Target: MGDNQFWITLQHFEEVQTMPYITSFERNAIQRGHTEGLQQGLQQGLQQGLRKSILTLLMFRFGVLTEAVTEKISAIHSAEQLEQVMALALKSESLEAFVSQLPNT

Starting binder: SEEEKKIKELKKEVERKGEKLLARVRRQRRLRRQAEAAPPPPASREPLEAEVEDAMKEIYRALRRFNHGLDKLGEAVKEAKKKKKKKKKKKKQ

The target is a DUF4351 domain-containing protein from the Bacteroidota/Chlorobiota group, possibly a single domain of it. The site is helical and largely nonpolar. It includes target L46, L50, L57, F60, M86, A87 and L90, along with the polar S53 and T56 and the acidic E80 and E83. All structures and binding effects described here are inferred by computation, not observed in experiment.

The 93-residue minibinder starts with two helices against the target. On its first helix, L22 and V25 lie near target E83, while R26, R29 and R33 form salt bridges with the acidic pair. On its second, I59, F66, L70 and L73 meet target L46, M86, T56 and F60, respectively. Each trial is compared with the template, the best design up to that point.

The first trial, L22M, is predicted to bind more weakly. In the template, this first-helix leucine rests against target E83, M86, A87 and L90. Methionine is similarly nonpolar but unbranched and more flexible, so it may fill the space less well. The variant cannot be placed reliably on the target, which leaves its contacts unknown.

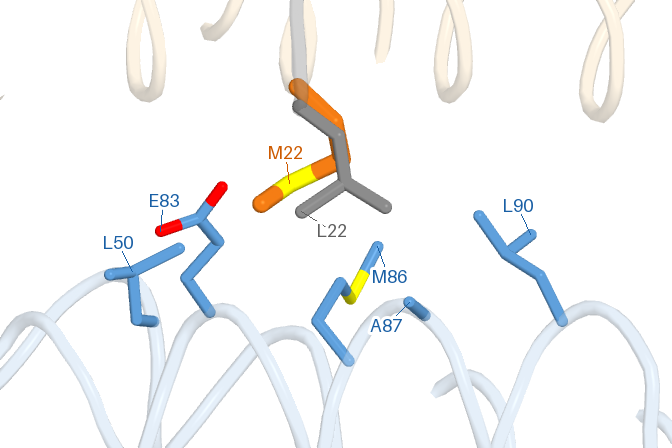
L22M overlaid on the template's pose near target E83, M86, A87 and L90, with the old side chain gray, the new one orange and target residues blue. Here and below, any dashes link polar atoms that lie close in one sampled model; a bond that most other predictions lack is treated as absent in the text.

With E15M, also on the first helix, predicted binding is stronger. The glutamate only grazes target R61 and L90, whereas methionine settles against both. A nonpolar chain plausibly suits the leucine and the hydrocarbon stem of the arginine. The binder also shifts, bringing its Y60 against target L46 and its F66 against target L57. E15M enters the template.

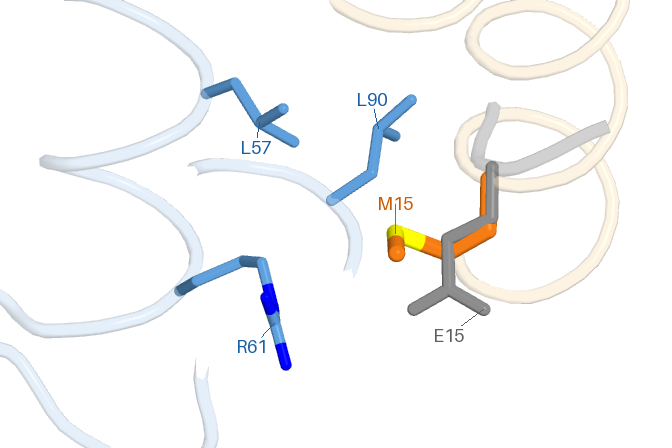
E15M beside target L57, R61 and L90.

E19R/F66M ranks far lower. Binder position 19 only brushes target L90 with either side chain. On the second helix, F66 spans target S53, L57 and M86, and methionine keeps just the last two. The pose moves, and binder R33 loses its salt bridge to target E80. Removal of the broad aromatic ring is a likely cause, although the arginine may contribute.

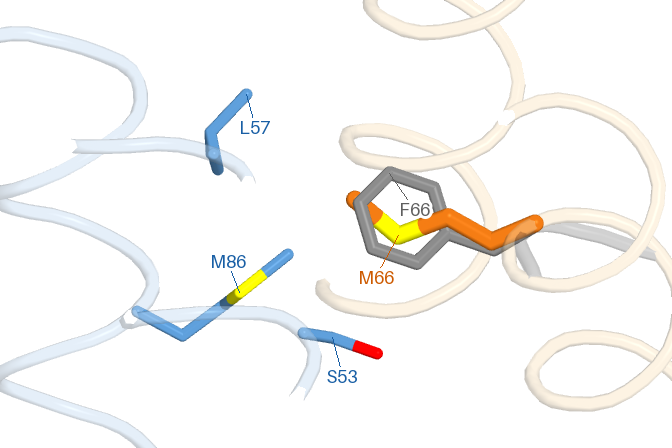
F66M near target S53, L57 and M86, with the old binder overlaid on the new pose.

V25L is predicted to be beneficial. Valine at this first-helix position contacts target E83, and the longer leucine also reaches target L50. That added hydrophobic contact appears to outweigh a shift that draws binder L22 away from target E83 and M86. The leucine is carried forward.

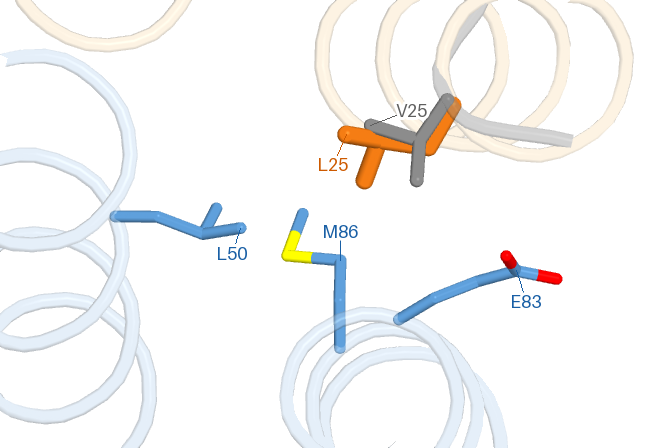
V25L among target L50, E83 and M86, with the old binder overlaid on the new pose.

L70S leaves predicted binding about the same. This second-helix leucine lies across target S53, T56, L57 and F60, while serine retains only a glancing contact with T56. Elsewhere, binder V14 gains target F60, but binder F66 loses target M86. The contacts do not explain why so much packing can be given up, and the template keeps L70.

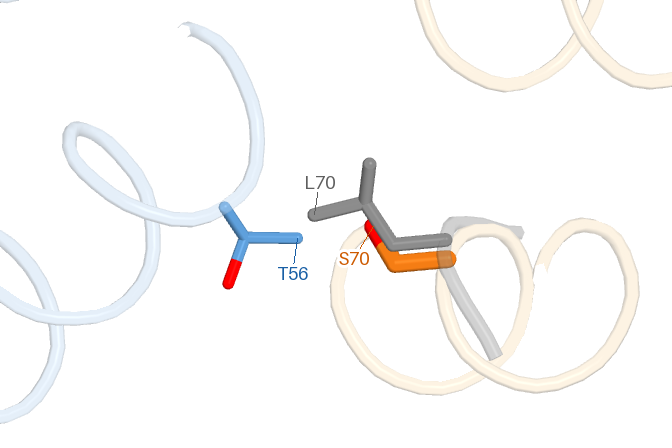
L70S beside target T56, with the old binder overlaid on the new pose.

N67T, on the same helix, is predicted to be neutral and is not adopted. Asparagine forms a hydrogen bond with target S53; threonine instead leans against target I22. Binder L25 and D71 also pick up target M86 and M19, respectively, so new packing may offset the lost bond.

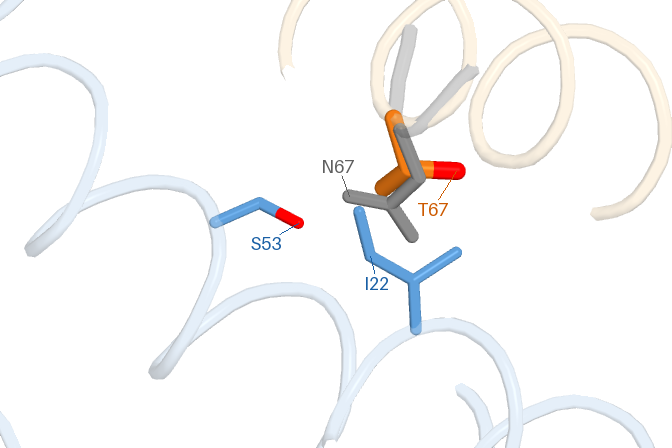
N67T near target I22 and S53, with the old binder overlaid on the new pose.

The double mutant L63H/K78E is predicted to bind more tightly. Both positions are on the second helix. Binder L63 contacts target G49, and in the adjusted pose histidine covers L46, G49 and L50 while hydrogen bonding to the G49 backbone and to S53. Glycine leaves room for a ring to approach the helix, and imidazole offers both a flat face and polar nitrogens. Position 78 has no persistent contact before or after. Histidine is thus the likelier source of the gain, though it is not tested alone, and both mutations join the template.

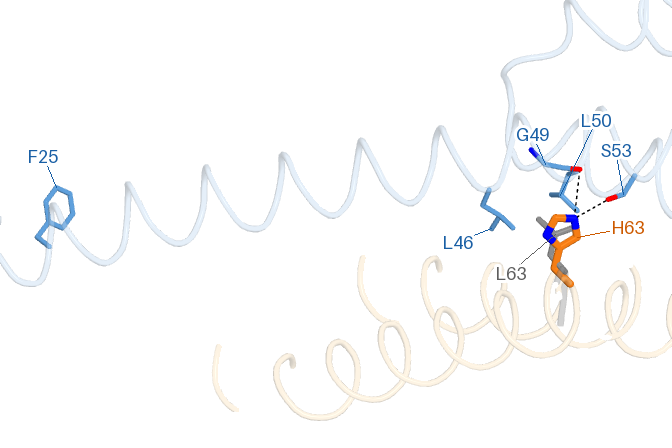
L63H with target F25, L46, G49, L50 and S53.

For F66H/L73Q, predicted binding is much weaker. The mutations put polar groups at two hydrophobic positions on the second helix: F66, against target S53, L57 and M86, and L73, against target F60. No dependable bound structure emerges. Burying polar atoms on these surfaces is probably costly, but the two effects cannot be separated.

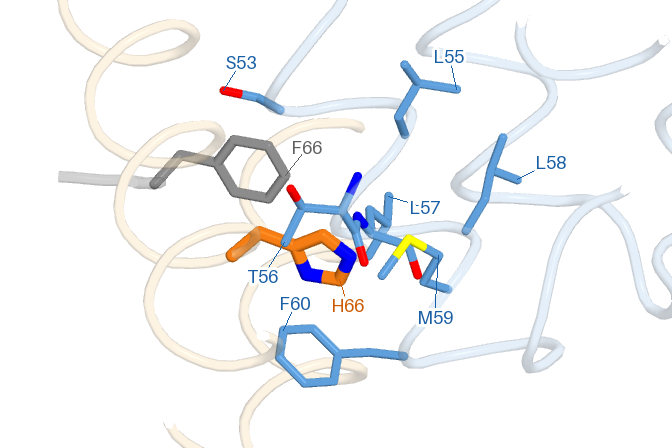
F66H overlaid on the template's pose near target S53, T56, L57 and F60.

V77L ranks level with the template. Farther along the second helix, valine just reaches target F60, and leucine makes fuller contact with the ring. Extra packing at this edge of the site seems to add little, and valine stays.

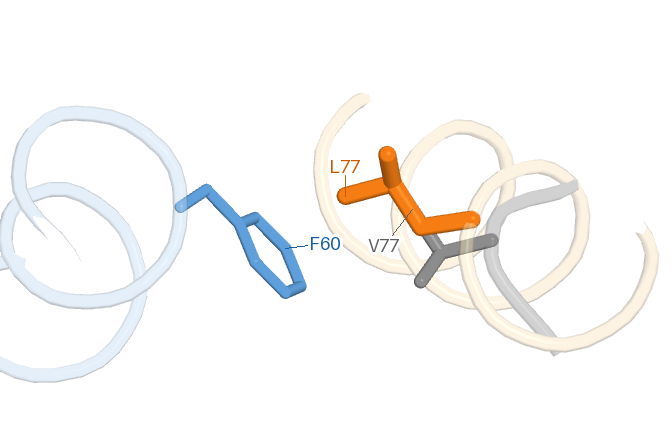
V77L beside target F60.

Q28H/P41G ranks higher and becomes the template. Binder position 28 is on the first helix and position 41 is in the connecting loop, and neither holds a lasting target contact in either design. The one gain is between binder L25 and target M86. A more flexible loop might let the helices settle differently, but the contacts establish neither the mechanism nor the mutation responsible.

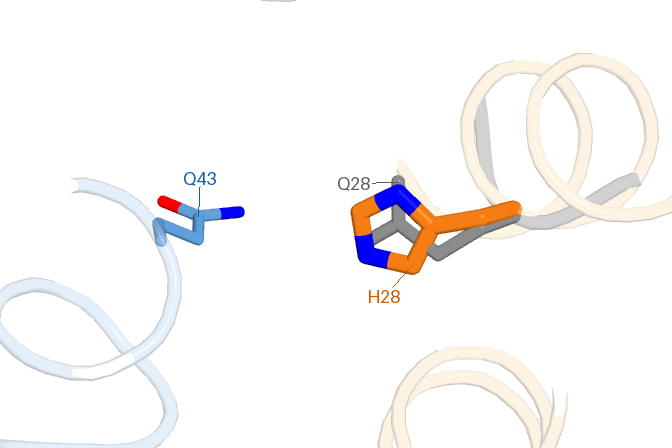
Q28H near target Q43, with the old binder overlaid on the new pose.

L21F/R32N, a pair on the first helix, is predicted to be deleterious. L21 skims target L50 and M86, whereas phenylalanine presses against L46 and L50; asparagine gives up the faint contact of R32 with target Q39. The pose shifts, and binder Y60 gains packing and a backbone hydrogen bond at target L42. However, binder L25 loses target M86, binder R29 loses its packing against target E80, and binder H63 loses its bond to target G49. The larger ring may win its contacts by displacing more useful ones, although R32N could share the cost.

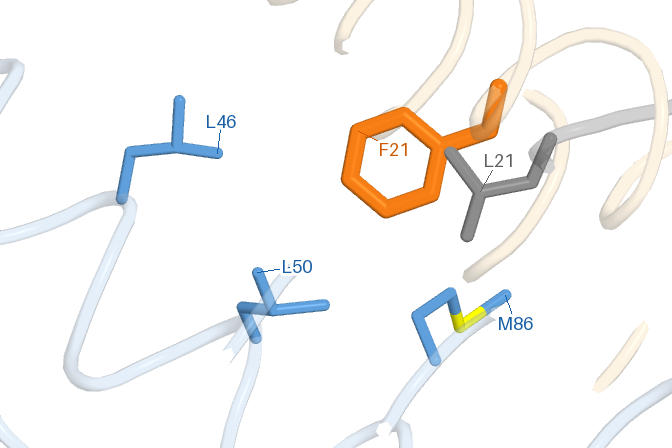
L21F beside target L46, L50 and M86.

V14H/R64I is predicted to bind far more weakly. On the first helix, V14 lightly touches target L57, and histidine makes no stable contact. On the second, isoleucine replaces an unengaged arginine and meets target Y21 and I22, outside the main site. The binder moves, its E19 leaving target L90 and its L70 leaving target S53 and F60. Either mutation might drive this rearrangement, and the new hydrophobic contacts evidently do not compensate.

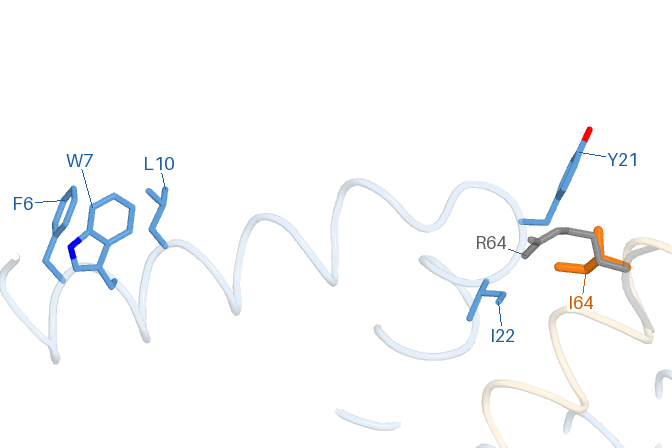
R64I near target F6, W7, L10, Y21 and I22.

With L25M/R26K, predicted binding is essentially unchanged. Methionine preserves the contacts of binder L25 with target L50, E83 and M86 and adds L82. Lysine still lies against target E83 but lacks the salt bridge made by R26. Both changes may be tolerated, or a gain may cancel a loss. Neither is retained.

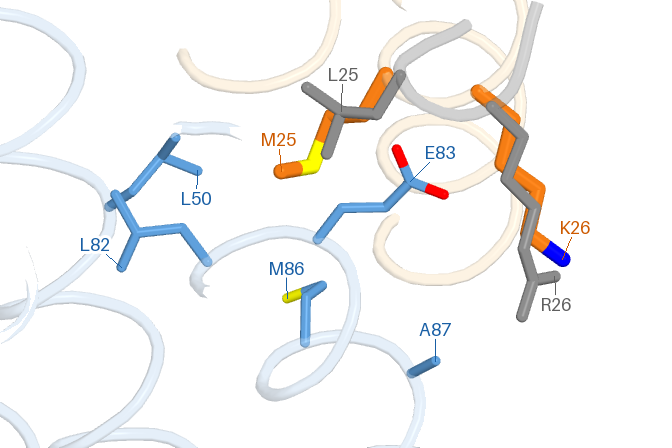
L25M/R26K among target L50, L82, E83, M86 and A87.

E19A/R61K is also predicted to be neutral, and the template stands. Binder E19 now rests against target L90, which the short alanine scarcely reaches. Binder position 61, on the second helix, stays clear of the target as either basic residue. Binder L25 also slips off target M86, suggesting that neither lost contact is essential.

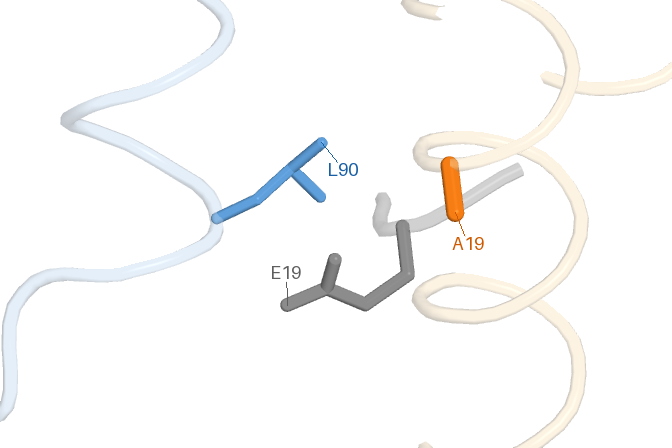
E19A beside target L90.

The charge reversal E53K ranks about the same and is set aside. This second-helix glutamate contacts target L38, while lysine finds no regular partner. Binder Y60 gains a hydrogen bond to the backbone of target L42, and binder L25 again loses target M86. The glutamate has no salt bridge to the target, which may be why its charge matters little.

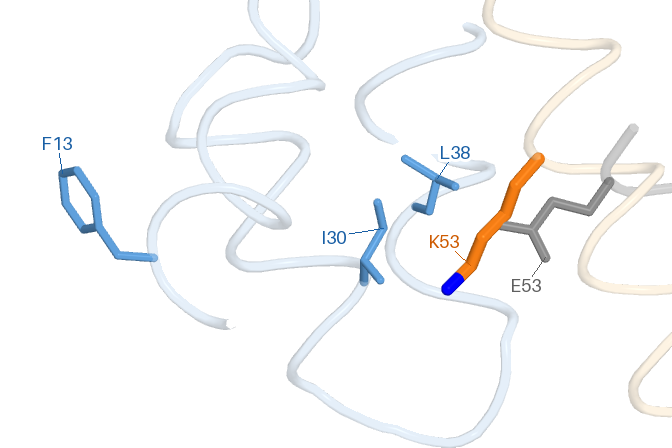
E53K near target F13, I30 and L38.

L22F is predicted to bind more weakly. The template's leucine sits against target A87 and L90, whereas phenylalanine contacts E83 and A87 in a shifted pose. Binder Y60 gains the backbone bond to target L42, but binder E19 leaves target L90 and binder R26 loses its salt bridge to target E83. Taken with L22M, this suggests that position 22 needs the compact, branched shape of leucine as well as its hydrophobicity.

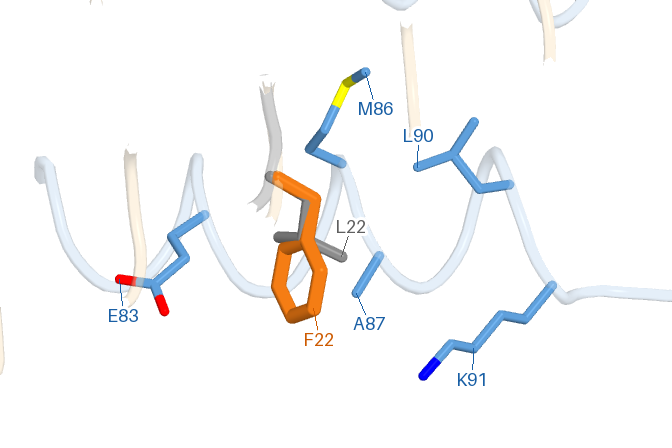
L22F among target E83, M86, A87, L90 and K91.

E19S/G74A makes no clear difference to predicted binding. Serine, like alanine earlier, loosens the contact of binder position 19 with target L90. On the second helix, the methyl group of A74 rests on target F60, which glycine hardly touches. Binder L25 and L70 lose target M86 and L57, respectively. These small changes may balance, and the pair is not kept.

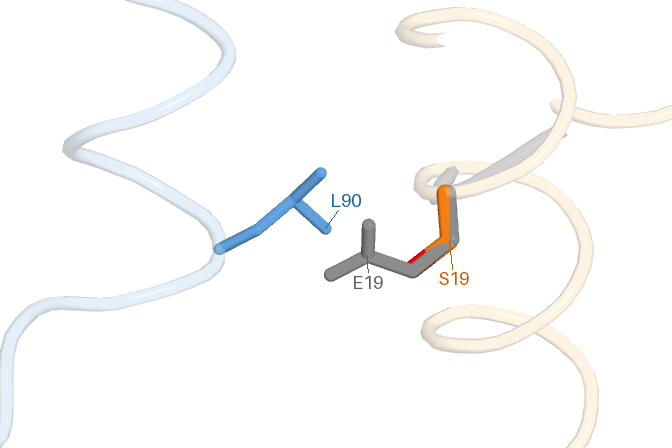
E19S beside target L90.

F66D is predicted to be strongly deleterious. It replaces the ring lying against target S53, L57 and M86 with a short carboxylate, and the variant has no trustworthy placement on the target. Lost packing and the cost of burying a charge are both plausible reasons. This single mutation isolates the importance of binder F66, consistent with the paired trials that introduce methionine and histidine there.

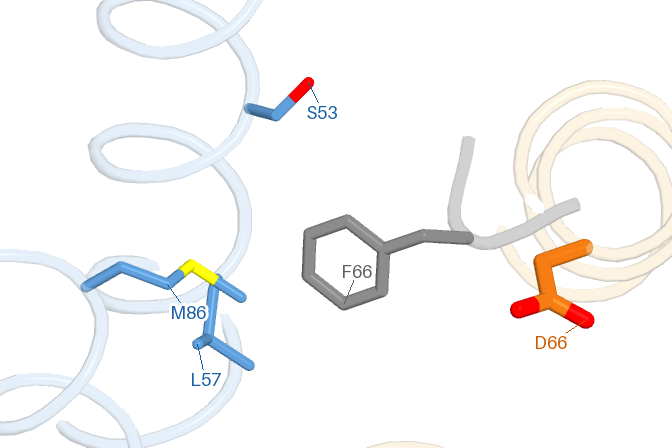
F66D overlaid on the template's pose near target S53, L57 and M86.

G18L/L25K ranks much lower. On the first helix, G18 lies just within reach of target M86 and L90, and L25 contacts target L50, E83 and M86. The variant's bound position is too uncertain to show new contacts. Leucine may crowd a close approach between helices, and lysine brings a charge to a mostly nonpolar patch, despite the nearby E83. Either could account for the result.

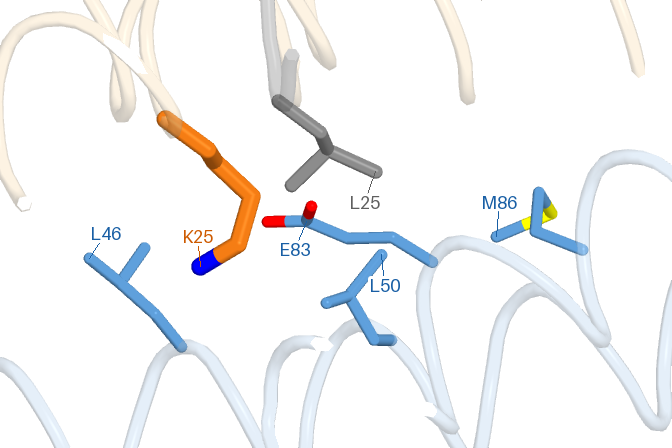
L25K overlaid on the template's pose near target L46, L50, E83 and M86.

The best design is the template established by Q28H/P41G, carrying E15M/V25L/Q28H/P41G/L63H/K78E. Its predicted binding is far stronger than that of the starting binder, and its interface is modelled with confidence.

Final binder: SEEEKKIKELKKEVMRKGEKLLARLRRHRRLRRQAEAAPPGPASREPLEAEVEDAMKEIYRAHRRFNHGLDKLGEAVEEAKKKKKKKKKKKKQ

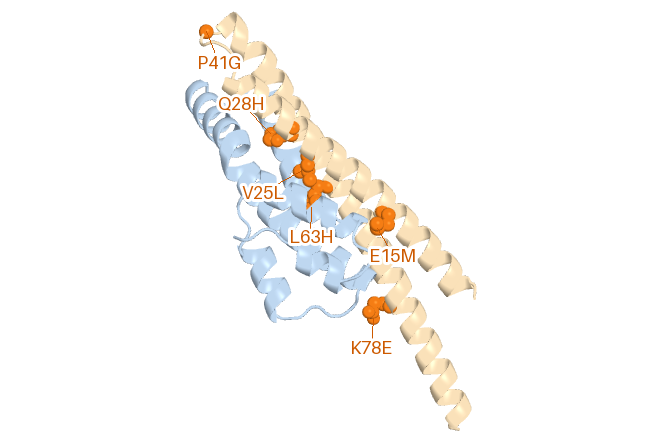
The final complex, with the target pale blue, the binder pale orange and side chains that differ from the start shown as orange spheres.

Against this target, the predictions favor well-fitted hydrophobic side chains on both binder helices. The first helix does best with methionine at 15 against target R61 and L90, leucine at 22 against target A87 and L90, and leucine or perhaps methionine at 25 reaching target L50. Binder R26, R29 and R33 complement target E80 and E83, although their individual contributions are not isolated. On the second helix, the predictions favor phenylalanine at 66 over target L57 and M86 and, on the evidence of a paired mutation, histidine at 63, where it can pack and hydrogen bond around target G49 and S53. Binder positions 53, 67, 70 and 77 tolerate the substitutions tried, and position 19 appears to accept small residues.

The predictions argue against replacing binder F66, especially with a charged residue, and against methionine or phenylalanine at 22. Less certainly, because the mutations come in pairs, they disfavor added bulk at 18 or 21, charge at 25, polar residues at 14 or 73, and isoleucine at 64. An added contact is not enough by itself, particularly when the binder must give up established packing and polar bonds to make it.